The target is a treble clef zinc finger domain-containing protein from Streptococcus, possibly just one domain of it: MFSVRVNSTYTAWWKCPVCTGEYQQVIKEKFYRENSCPYCRNQKVLKGFNDLATTQQSLMNEWDYLNNLLIASPTEITELSNMSVWWICQENPEHRYKIQVKERMAYRKRNKKVCSICKGLRRKLD

The starting design is an 80-residue minibinder: QHHIFGNAEYIIKNFSLEEKREWLREMSMKYADLLDKDLNLKLKKIFEALENGDLKEFEKALADFAKAIKKAKEEAAKNQ

Here is the predicted structure of the unmutated complex.
């Protein structure tokens, strides 16, 4: 417990007991919500905890490392990212497709066919 | 200490993360015509080693990539 009052508008540093990440939050708001860690809620990236490369290790085999090097790092985004990135089709390795990270997650959750080229839907390279 | 891709220790110790990523892009572009699922996995390992700053991991990943390139070239030569 800090020495300041619980309704304080001061910003303090907190340490999450789950991920051990450190973050700033207004003291008043900390008491309104039991789980306010921005990393556990995927509002900020904590490398090694909630980054895509950590949470979806097996999916990184499908990450197109060559074409994504100047677009995004899988260690700097979460599963909720709306960034469009390149993926390598596992059925036809000649196929590359570009979709948002969060869309790739939705296909993964539903176990649905994702490669737009395999589905005959792709008309553009972007 | 040296390999076909340059001085691994110098890269690990002296390159910024941005420089490591650009180096990896330029190096891998030389083999883009051979890139398949296996070579992408080898690139993944190089990327991870550069992110970790781990020289031993980086040297192993580069050796594995070189071996995979050699194997890919041998496969292309057999398919006539």
């Amino acid at each position: 417990m800090f020495s300041v009052r619980v309704n304080s508008t001061y910003t303090a540093w907190w340490k999450c007991p789950v991920c051990t990440g450190e973050y700033q939050q207004v003291i008043k708001e900390k008491f309104y919500r039991e789980n306010s860690c921005p990393y556990c809620r995927n509002q900020k990236v904590l490398k090694g905890f909630n980054d895509l490369a950590t949470t979806q290790q097996s999916l990184m085999n499908e990450w197109d490392y060559l074409n994504n090097l100047l677009i995004a790092s899988p260690t700097e985004i979460t599963e909720l990212s709306n960034m469009s990135v390149w993926w390598i089709c596992q059925e036809n390795p000649e196929h590359r497709y570009k979709i948002q990270v969060k869309e790739r997650m939705a296909y993964r959750k539903r176990n649905k066919k994702v490669c737009s080229i395999c589905k005959g839907l792709r008309r553009k390279l972007d | 200490q040296h390999h076909i891709f340059g001085n691994a220790e110098y890269i690990i110790k002296n390159f910024s993360l941005e420089e490591k990523r650009e180096w990896l892009r330029e190096m891998s572009m030389k083999y883009a015509d051979l890139l398949d699922k296996d070579l992408n996995l080898k690139l993944k390992k190089i990327f991870e080693a550069l992110e970790n700053g781990d020289l031993k991991e980086f040297e192993k990943a580069l050796a594995d990539f070189a071996k995979a390139i050699k194997k890919a070239k041998e496969e292309a030569a057999k398919n006539q």

All structures and outcomes here are computed predictions, not measurements.

The target's site has a hydrophobic patch, formed by the helical residues Tyr65, Leu66, Leu69 and Leu70. Around it lie the exposed backbone of Asn61 and Trp63, a largely polar loop from Ser73 to Glu76, and a stretch from Ile88 to Arg96. The binder meets this surface with its second and third helices and the loop between them. The starting design is the first running best.

## Candidate 1: Met29Ile/Leu41Ala

Built from the starting design, the Met29Ile/Leu41Ala variant is predicted to be the weaker binder. Before the edits, Met29 rests on the target's Leu66 and Leu41 on its Asn61. Isoleucine branches close to the backbone and alanine has little reach, so either could loosen the fit, but the new pose is too uncertain to tell.

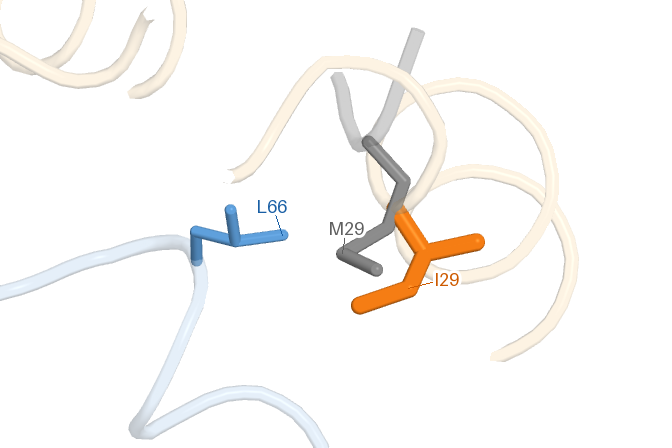
Met29Ile beside target Leu66, with the old side chain in gray, the new one in orange and the target in blue. Only one of the repeated predictions is pictured each time, with dashes for its possible hydrogen bonds; the text counts only contacts that most of the models share.

## Candidate 2: Arg21Val/Asn40Ile

With Arg21Val/Asn40Ile, predicted binding suffers badly. Arg21, in the binder's second helix, normally forms a hydrogen bond to target Ser73 and a salt bridge to Glu76. Asn40, in the third helix, hydrogen-bonds to the target backbone at Asn61, Trp63 and Tyr65 while leaning on Ile88. No reliable pose emerges, plausibly because two hydrocarbon side chains can supply none of those polar bonds.

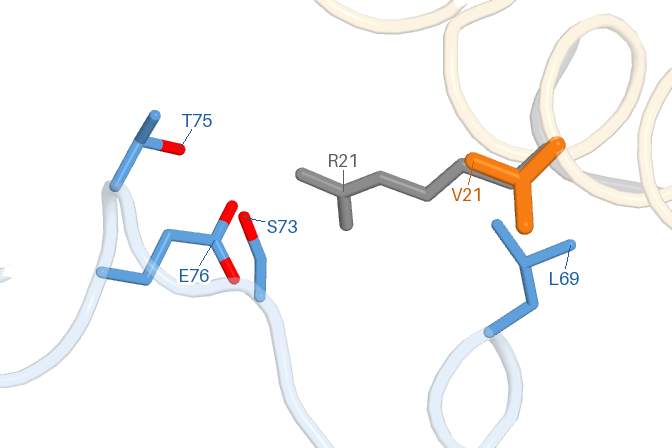
Arg21Val laid onto the earlier design's pose, near target Leu69, Ser73, Thr75 and Glu76.

## Candidate 3: Arg21Glu/Lys44Ile

The expectation is that Arg21Glu/Lys44Ile weakens binding. Glutamate puts a negative charge where arginine paired with the target's Glu76. In the binder's third helix, isoleucine replaces a lysine whose long, flexible chain lies against target Met60 and Tyr65. Charge repulsion and poorer packing are both reasonable suspects, though there is no dependable structure to check them against.

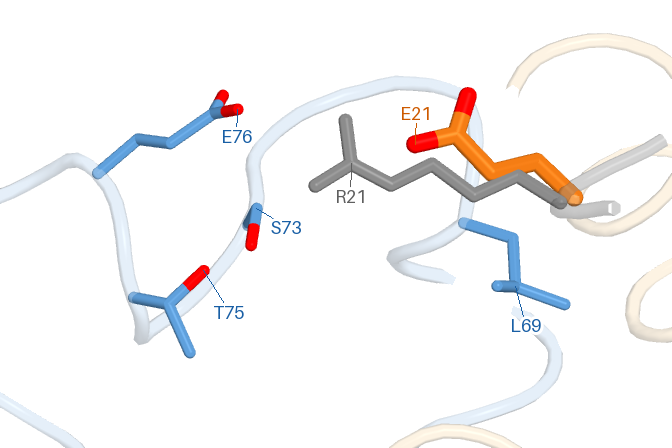
Arg21Glu overlaid on the earlier pose, with target Leu69, Ser73, Thr75 and Glu76.

## Candidate 4: Asn52Asp/Ala76Lys

The binder bearing Asn52Asp/Ala76Lys is predicted to outperform the running best. Position 52 is in its third helix and position 76 in its fourth, and neither keeps a steady contact with the target before or after. The contacts therefore do not explain the gain. Both edits are carried forward.

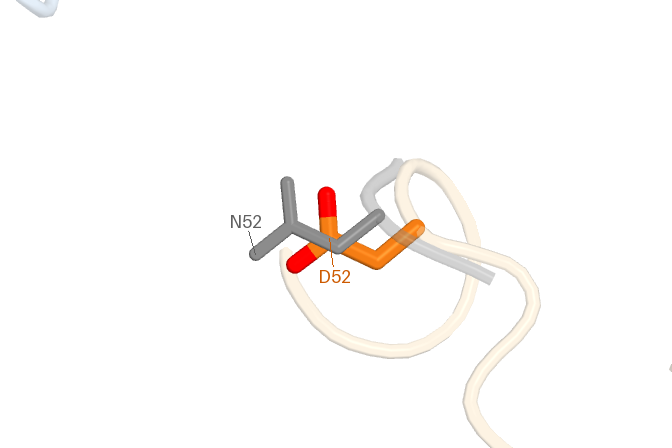
Asn52Asp, with no target residue near enough to draw.

## Candidate 5: Leu35Phe/Asn40Thr

Made from the new running best, Leu35Phe/Asn40Thr is modelled as a much weaker binder. Leu35, in the binder's loop, sits against target Leu66 and Arg96, where a phenyl ring would need more room. Threonine keeps position 40 polar, but it is shorter than asparagine and lacks the amide that bonds to the target backbone. Either change could be why the candidate has no clear placement.

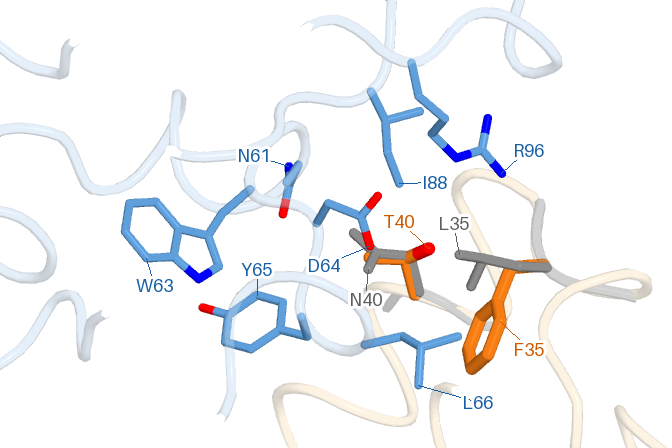
Asn40Thr and Leu35Phe on the earlier pose, among target residues including Asn61, Trp63, Tyr65, Leu66 and Arg96.

## Candidate 6: Arg21Glu/Leu35Phe

As for Arg21Glu/Leu35Phe, computed binding drops sharply. The charge reversal removes the binder's salt bridge to target Glu76, and the ring adds bulk near target Leu66 and Arg96. The resulting contacts cannot be read with confidence. Both edits have now lost with different partners, but neither has been tested alone.

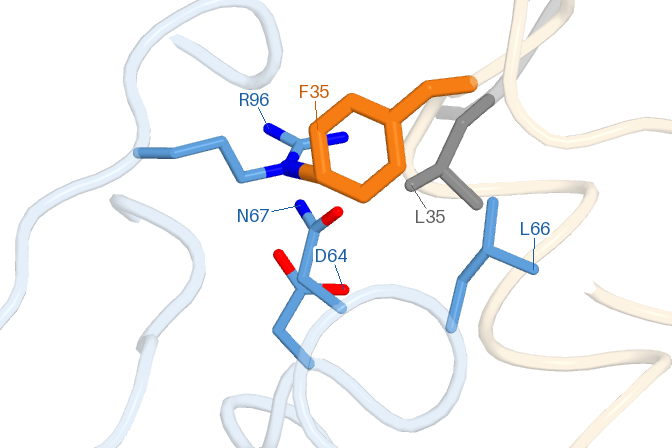
Leu35Phe with target Asp64, Leu66, Asn67 and Arg96.

## Candidate 7: Leu35Gln/Asn40Ile

Leu35Gln/Asn40Ile is expected to weaken binding greatly. Glutamine brings a polar tip to the binder's loop beside target Leu66, while isoleucine cannot hydrogen-bond to the target backbone as Asn40 does. Covering backbone groups without giving them partners is generally costly, which may be the trouble here, although the pose is unresolved.

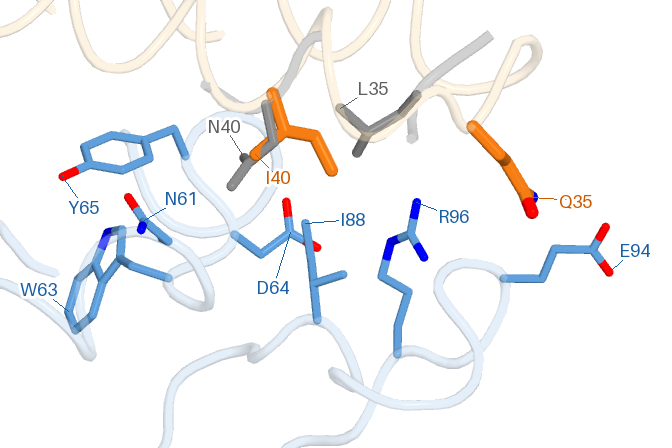
Asn40Ile and Leu35Gln superimposed on the earlier pose, with target residues including Asn61, Trp63, Tyr65 and Arg96.

## Candidate 8: Arg21His/Lys44Ile

The binder carrying Arg21His/Lys44Ile falls far short of the running best in predicted binding. Histidine is shorter than arginine and mostly neutral, so it is probably a poor partner for target Ser73 and Glu76. The lysine that lies along target Met60 and Tyr65 is gone too. With both changed and no trustworthy pose, the loss cannot be divided between them.

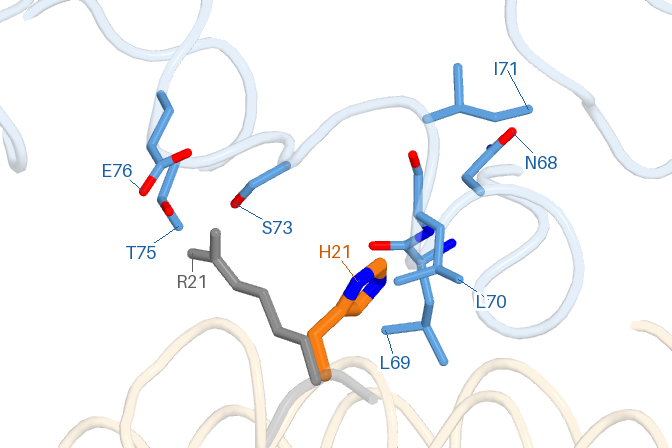
Arg21His placed on the earlier pose, near target residues including Leu69, Ser73 and Glu76.

## Candidate 9: Glu22Met/Ser28Ala

The Glu22Met/Ser28Ala variant, built from the running best, is predicted to be the stronger binder. Both edits fall in the second helix. Glu22 has no lasting target contact, whereas methionine grazes the target's Leu70. Ser28 brushes target Leu66 and Leu69, and alanine keeps only a light touch on Leu66.

Elsewhere, binder Arg21 gains packing against target Leu69, and binder Glu51 gains a hydrogen bond to target Ser73. Two nonpolar, helix-friendly residues may help seat this helix on the leucine patch, though their separate shares are unknown. Both are carried forward.

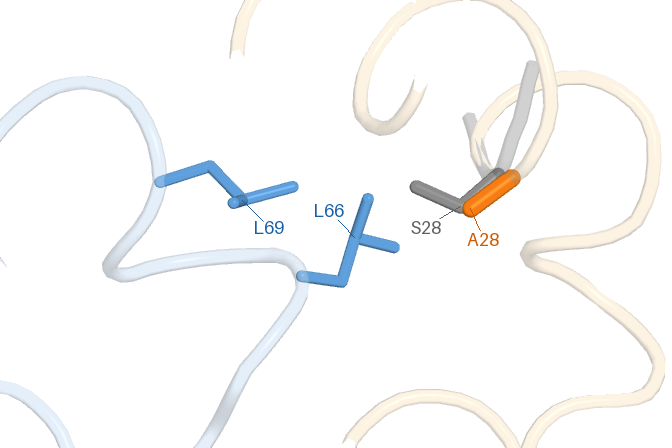
Ser28Ala beside target Leu66 and Leu69.

## Candidate 10: Leu41Ile/Phe47Met

With Leu41Ile/Phe47Met, modelled binding suffers. In the binder's third helix, Phe47 spans target Tyr65, Leu69 and Pro74, but methionine retains only Leu69. Isoleucine at 41 merely skims target Asn61, where leucine sat snugly, and binder Arg21 loses its packing on target Leu69. The interface seems to have thinned, with a slender chain covering less than the broad ring did.

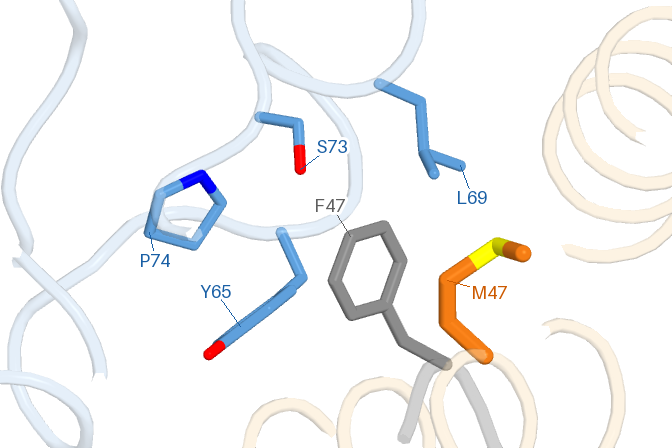
Phe47Met with target Tyr65, Leu69, Ser73 and Pro74.

## Candidate 11: Trp23Phe/Ala77Glu

The prediction is that Trp23Phe/Ala77Glu weakens binding. These positions, in the binder's second and fourth helices, have no consistent contact with the target in either form. The hydrogen bond from binder Glu51 to target Ser73 disappears, which might reflect a small shift in the fold, but the contacts offer no direct explanation.

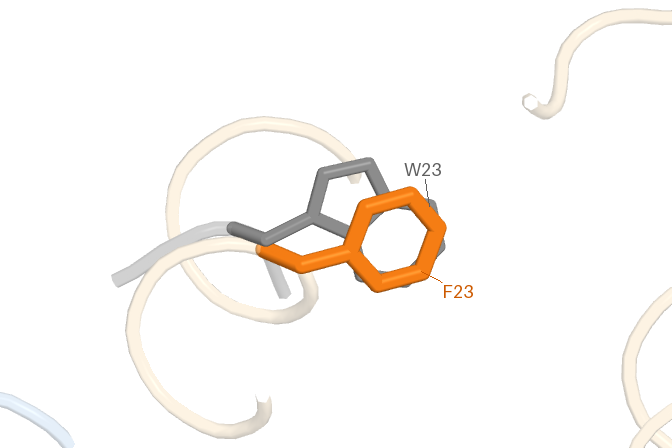
Trp23Phe, with no target residue within drawing range.

## Candidate 12: Ala28Trp/Phe47Ile

The binder bearing Ala28Trp/Phe47Ile is computed to underperform the running best by a wide margin. Even alanine at 28 just reaches target Leu66, so tryptophan may crowd that spot. Isoleucine at 47 gives up the ring that covers target Tyr65, Leu69 and Pro74. The complex is poorly defined, so both explanations remain inferences.

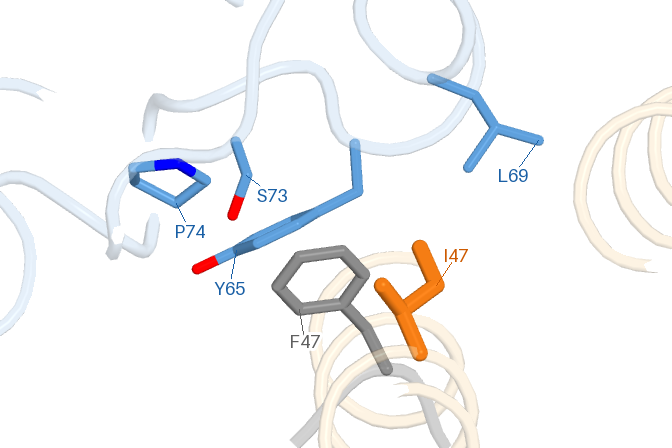
Phe47Ile with target Tyr65, Leu69, Ser73 and Pro74.

## Candidate 13: Leu24Phe/Ala28Glu

Derived from the running best, Leu24Phe/Ala28Glu is predicted to be by far the weaker binder. Leu24, in the second helix, nestles against target Leu69, and Ala28 lies close to target Leu66. The edits put a larger ring and a negative charge against this greasy surface. Either might unseat the helix, and no convincing arrangement appears.

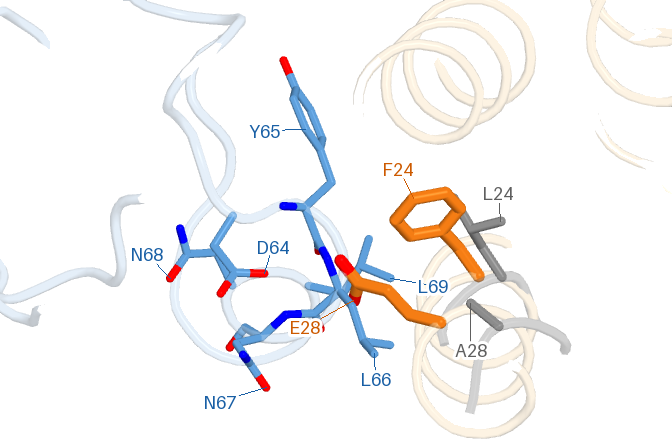
Leu24Phe and Ala28Glu laid onto the earlier pose, alongside target Asp64 through Leu69.

## Candidate 14: Arg21Asn/Asn40Trp

In the case of Arg21Asn/Asn40Trp, predicted binding falls steeply. Asparagine at 21 lacks the charge and length with which arginine engages target Leu69, Ser73 and Glu76. Tryptophan is probably too large for the niche where Asn40 bonds to the backbone of target Trp63 and Tyr65 in the running best. Where this candidate would sit is unclear.

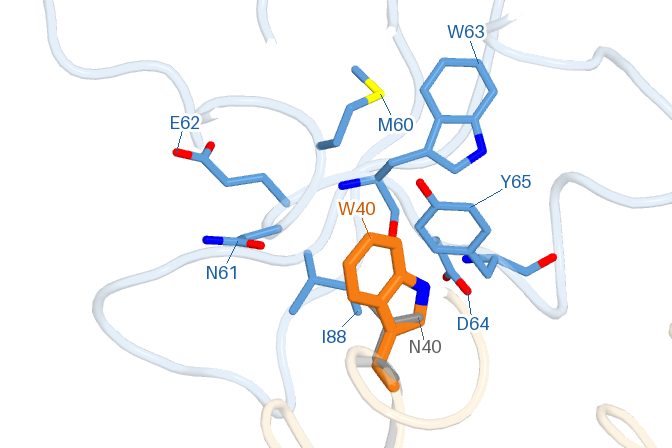
Asn40Trp overlaid on the earlier pose, with target Met60 through Tyr65 and Ile88.

## Candidate 15: Glu18Lys/Leu35Lys

Glu18Lys/Leu35Lys is expected to strengthen binding. Position 18, in the second helix, has no persistent target contact either way. In the binder's loop, position 35 trades leucine's contact with target Leu66 for lysine's packing against target Glu94, while binder Glu51 loses its hydrogen bond to target Ser73.

Added positive charge may suit the site's acidic residues, although no salt bridge to Glu94 is seen and neither edit is tested alone. Both join the running best.

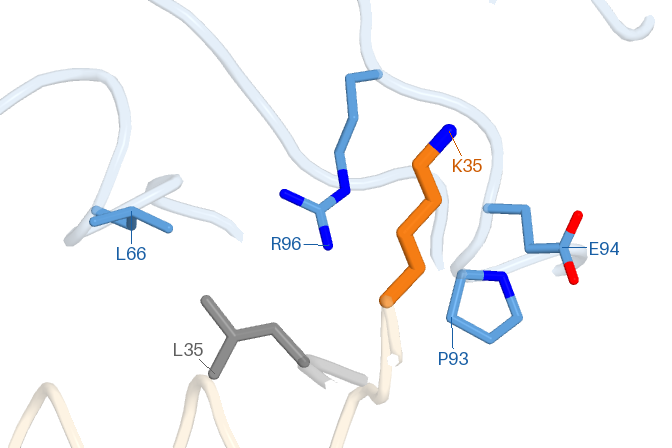
Leu35Lys with target Leu66, Pro93, Glu94 and Arg96.

## Candidate 16: Asn40Leu/Phe47Asn

The binder with Asn40Leu/Phe47Asn is predicted to trail far behind the running best. It puts a hydrocarbon where an amide bonds to the target backbone, and an amide where a ring covers target Tyr65, Leu69 and Pro74. The chemistry looks mismatched at both places, and no well-defined complex results.

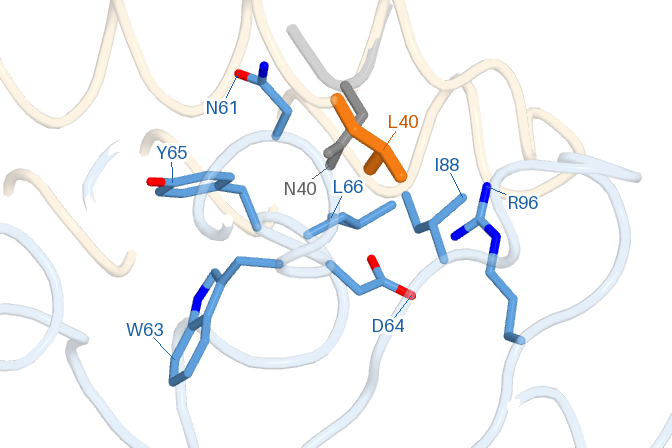
Asn40Leu on the earlier pose, among target residues including Asn61, Trp63, Tyr65 and Ile88.

## Candidate 17: Lys37Arg/Lys44Tyr

Built from the running best, Lys37Arg/Lys44Tyr is modelled as a much weaker binder. In the third helix, Lys37 rests on target Pro93, whereas arginine hydrogen-bonds to the target backbone at Asn61, Cys89 and Gln90. Tyrosine at 44 keeps lysine's contact with target Tyr65 but not Met60.

Farther off, binder Arg21 lets go of target Leu69 and Ser73, and binder Phe47 loses target Tyr65. The new hydrogen bonds apparently cannot make up for a poorer fit across the rest of the site.

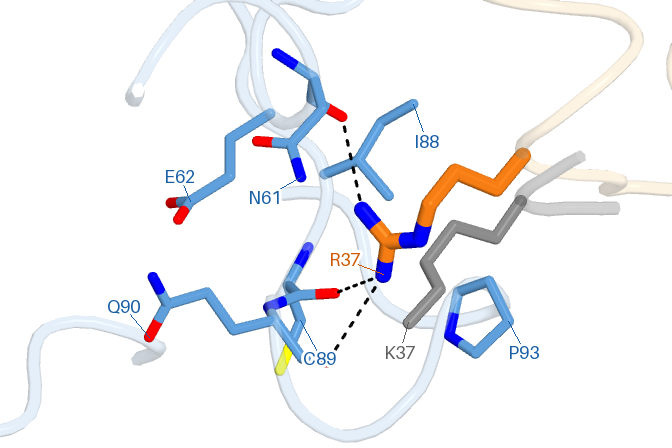
Lys37Arg with target residues including Asn61, Cys89, Gln90 and Pro93.

## What this target wants

The overall best is candidate 15, which carries Glu18Lys/Glu22Met/Ser28Ala/Leu35Lys/Asn52Asp/Ala76Lys. Its interface is modelled with confidence, and it is predicted to bind far better than the starting design.

Its sequence is: QHHIFGNAEYIIKNFSLKEKRMWLREMAMKYADLKDKDLNLKLKKIFEALEDGDLKEFEKALADFAKAIKKAKEEKAKNQ

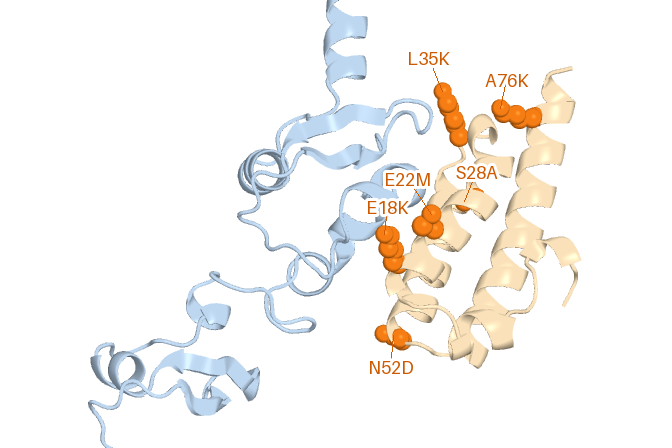
The whole final complex, with the target in pale blue, the binder in pale orange and the side chains that differ from the start as orange spheres.

The predictions favor a hydrophobic center held in place by polar contacts. Binder Leu24, Met29 and the long chain of Arg25 cover the target's leucines, and the aromatic Phe47 spans target Tyr65, Leu69 and Pro74. Binder Lys37, Leu41 and Lys44 extend the packing to target Pro93, Asn61, Met60 and Tyr65. Around these, the favored polar groups are Asn40's compact amide for the target backbone, Arg21's long positive side chain for target Ser73 and Glu76, and Glu51's carboxylate for target Lys47 and Thr75.

The predicted gains come from the margins of the interface and beyond, with methionine at 22, a small alanine at 28, lysines at 18, 35 and 76, and aspartate at 52. Distance from the target is no guarantee of safety, as Trp23Phe/Ala77Glu shows.

The predictions argue against replacing binder Arg21, Asn40, Leu41, Lys44 or Phe47, and against bulk or negative charge at 28. Because edits always come in pairs, no one position's effect is isolated. The most consistent warning concerns Asn40: every candidate that replaces it is predicted to bind far more weakly.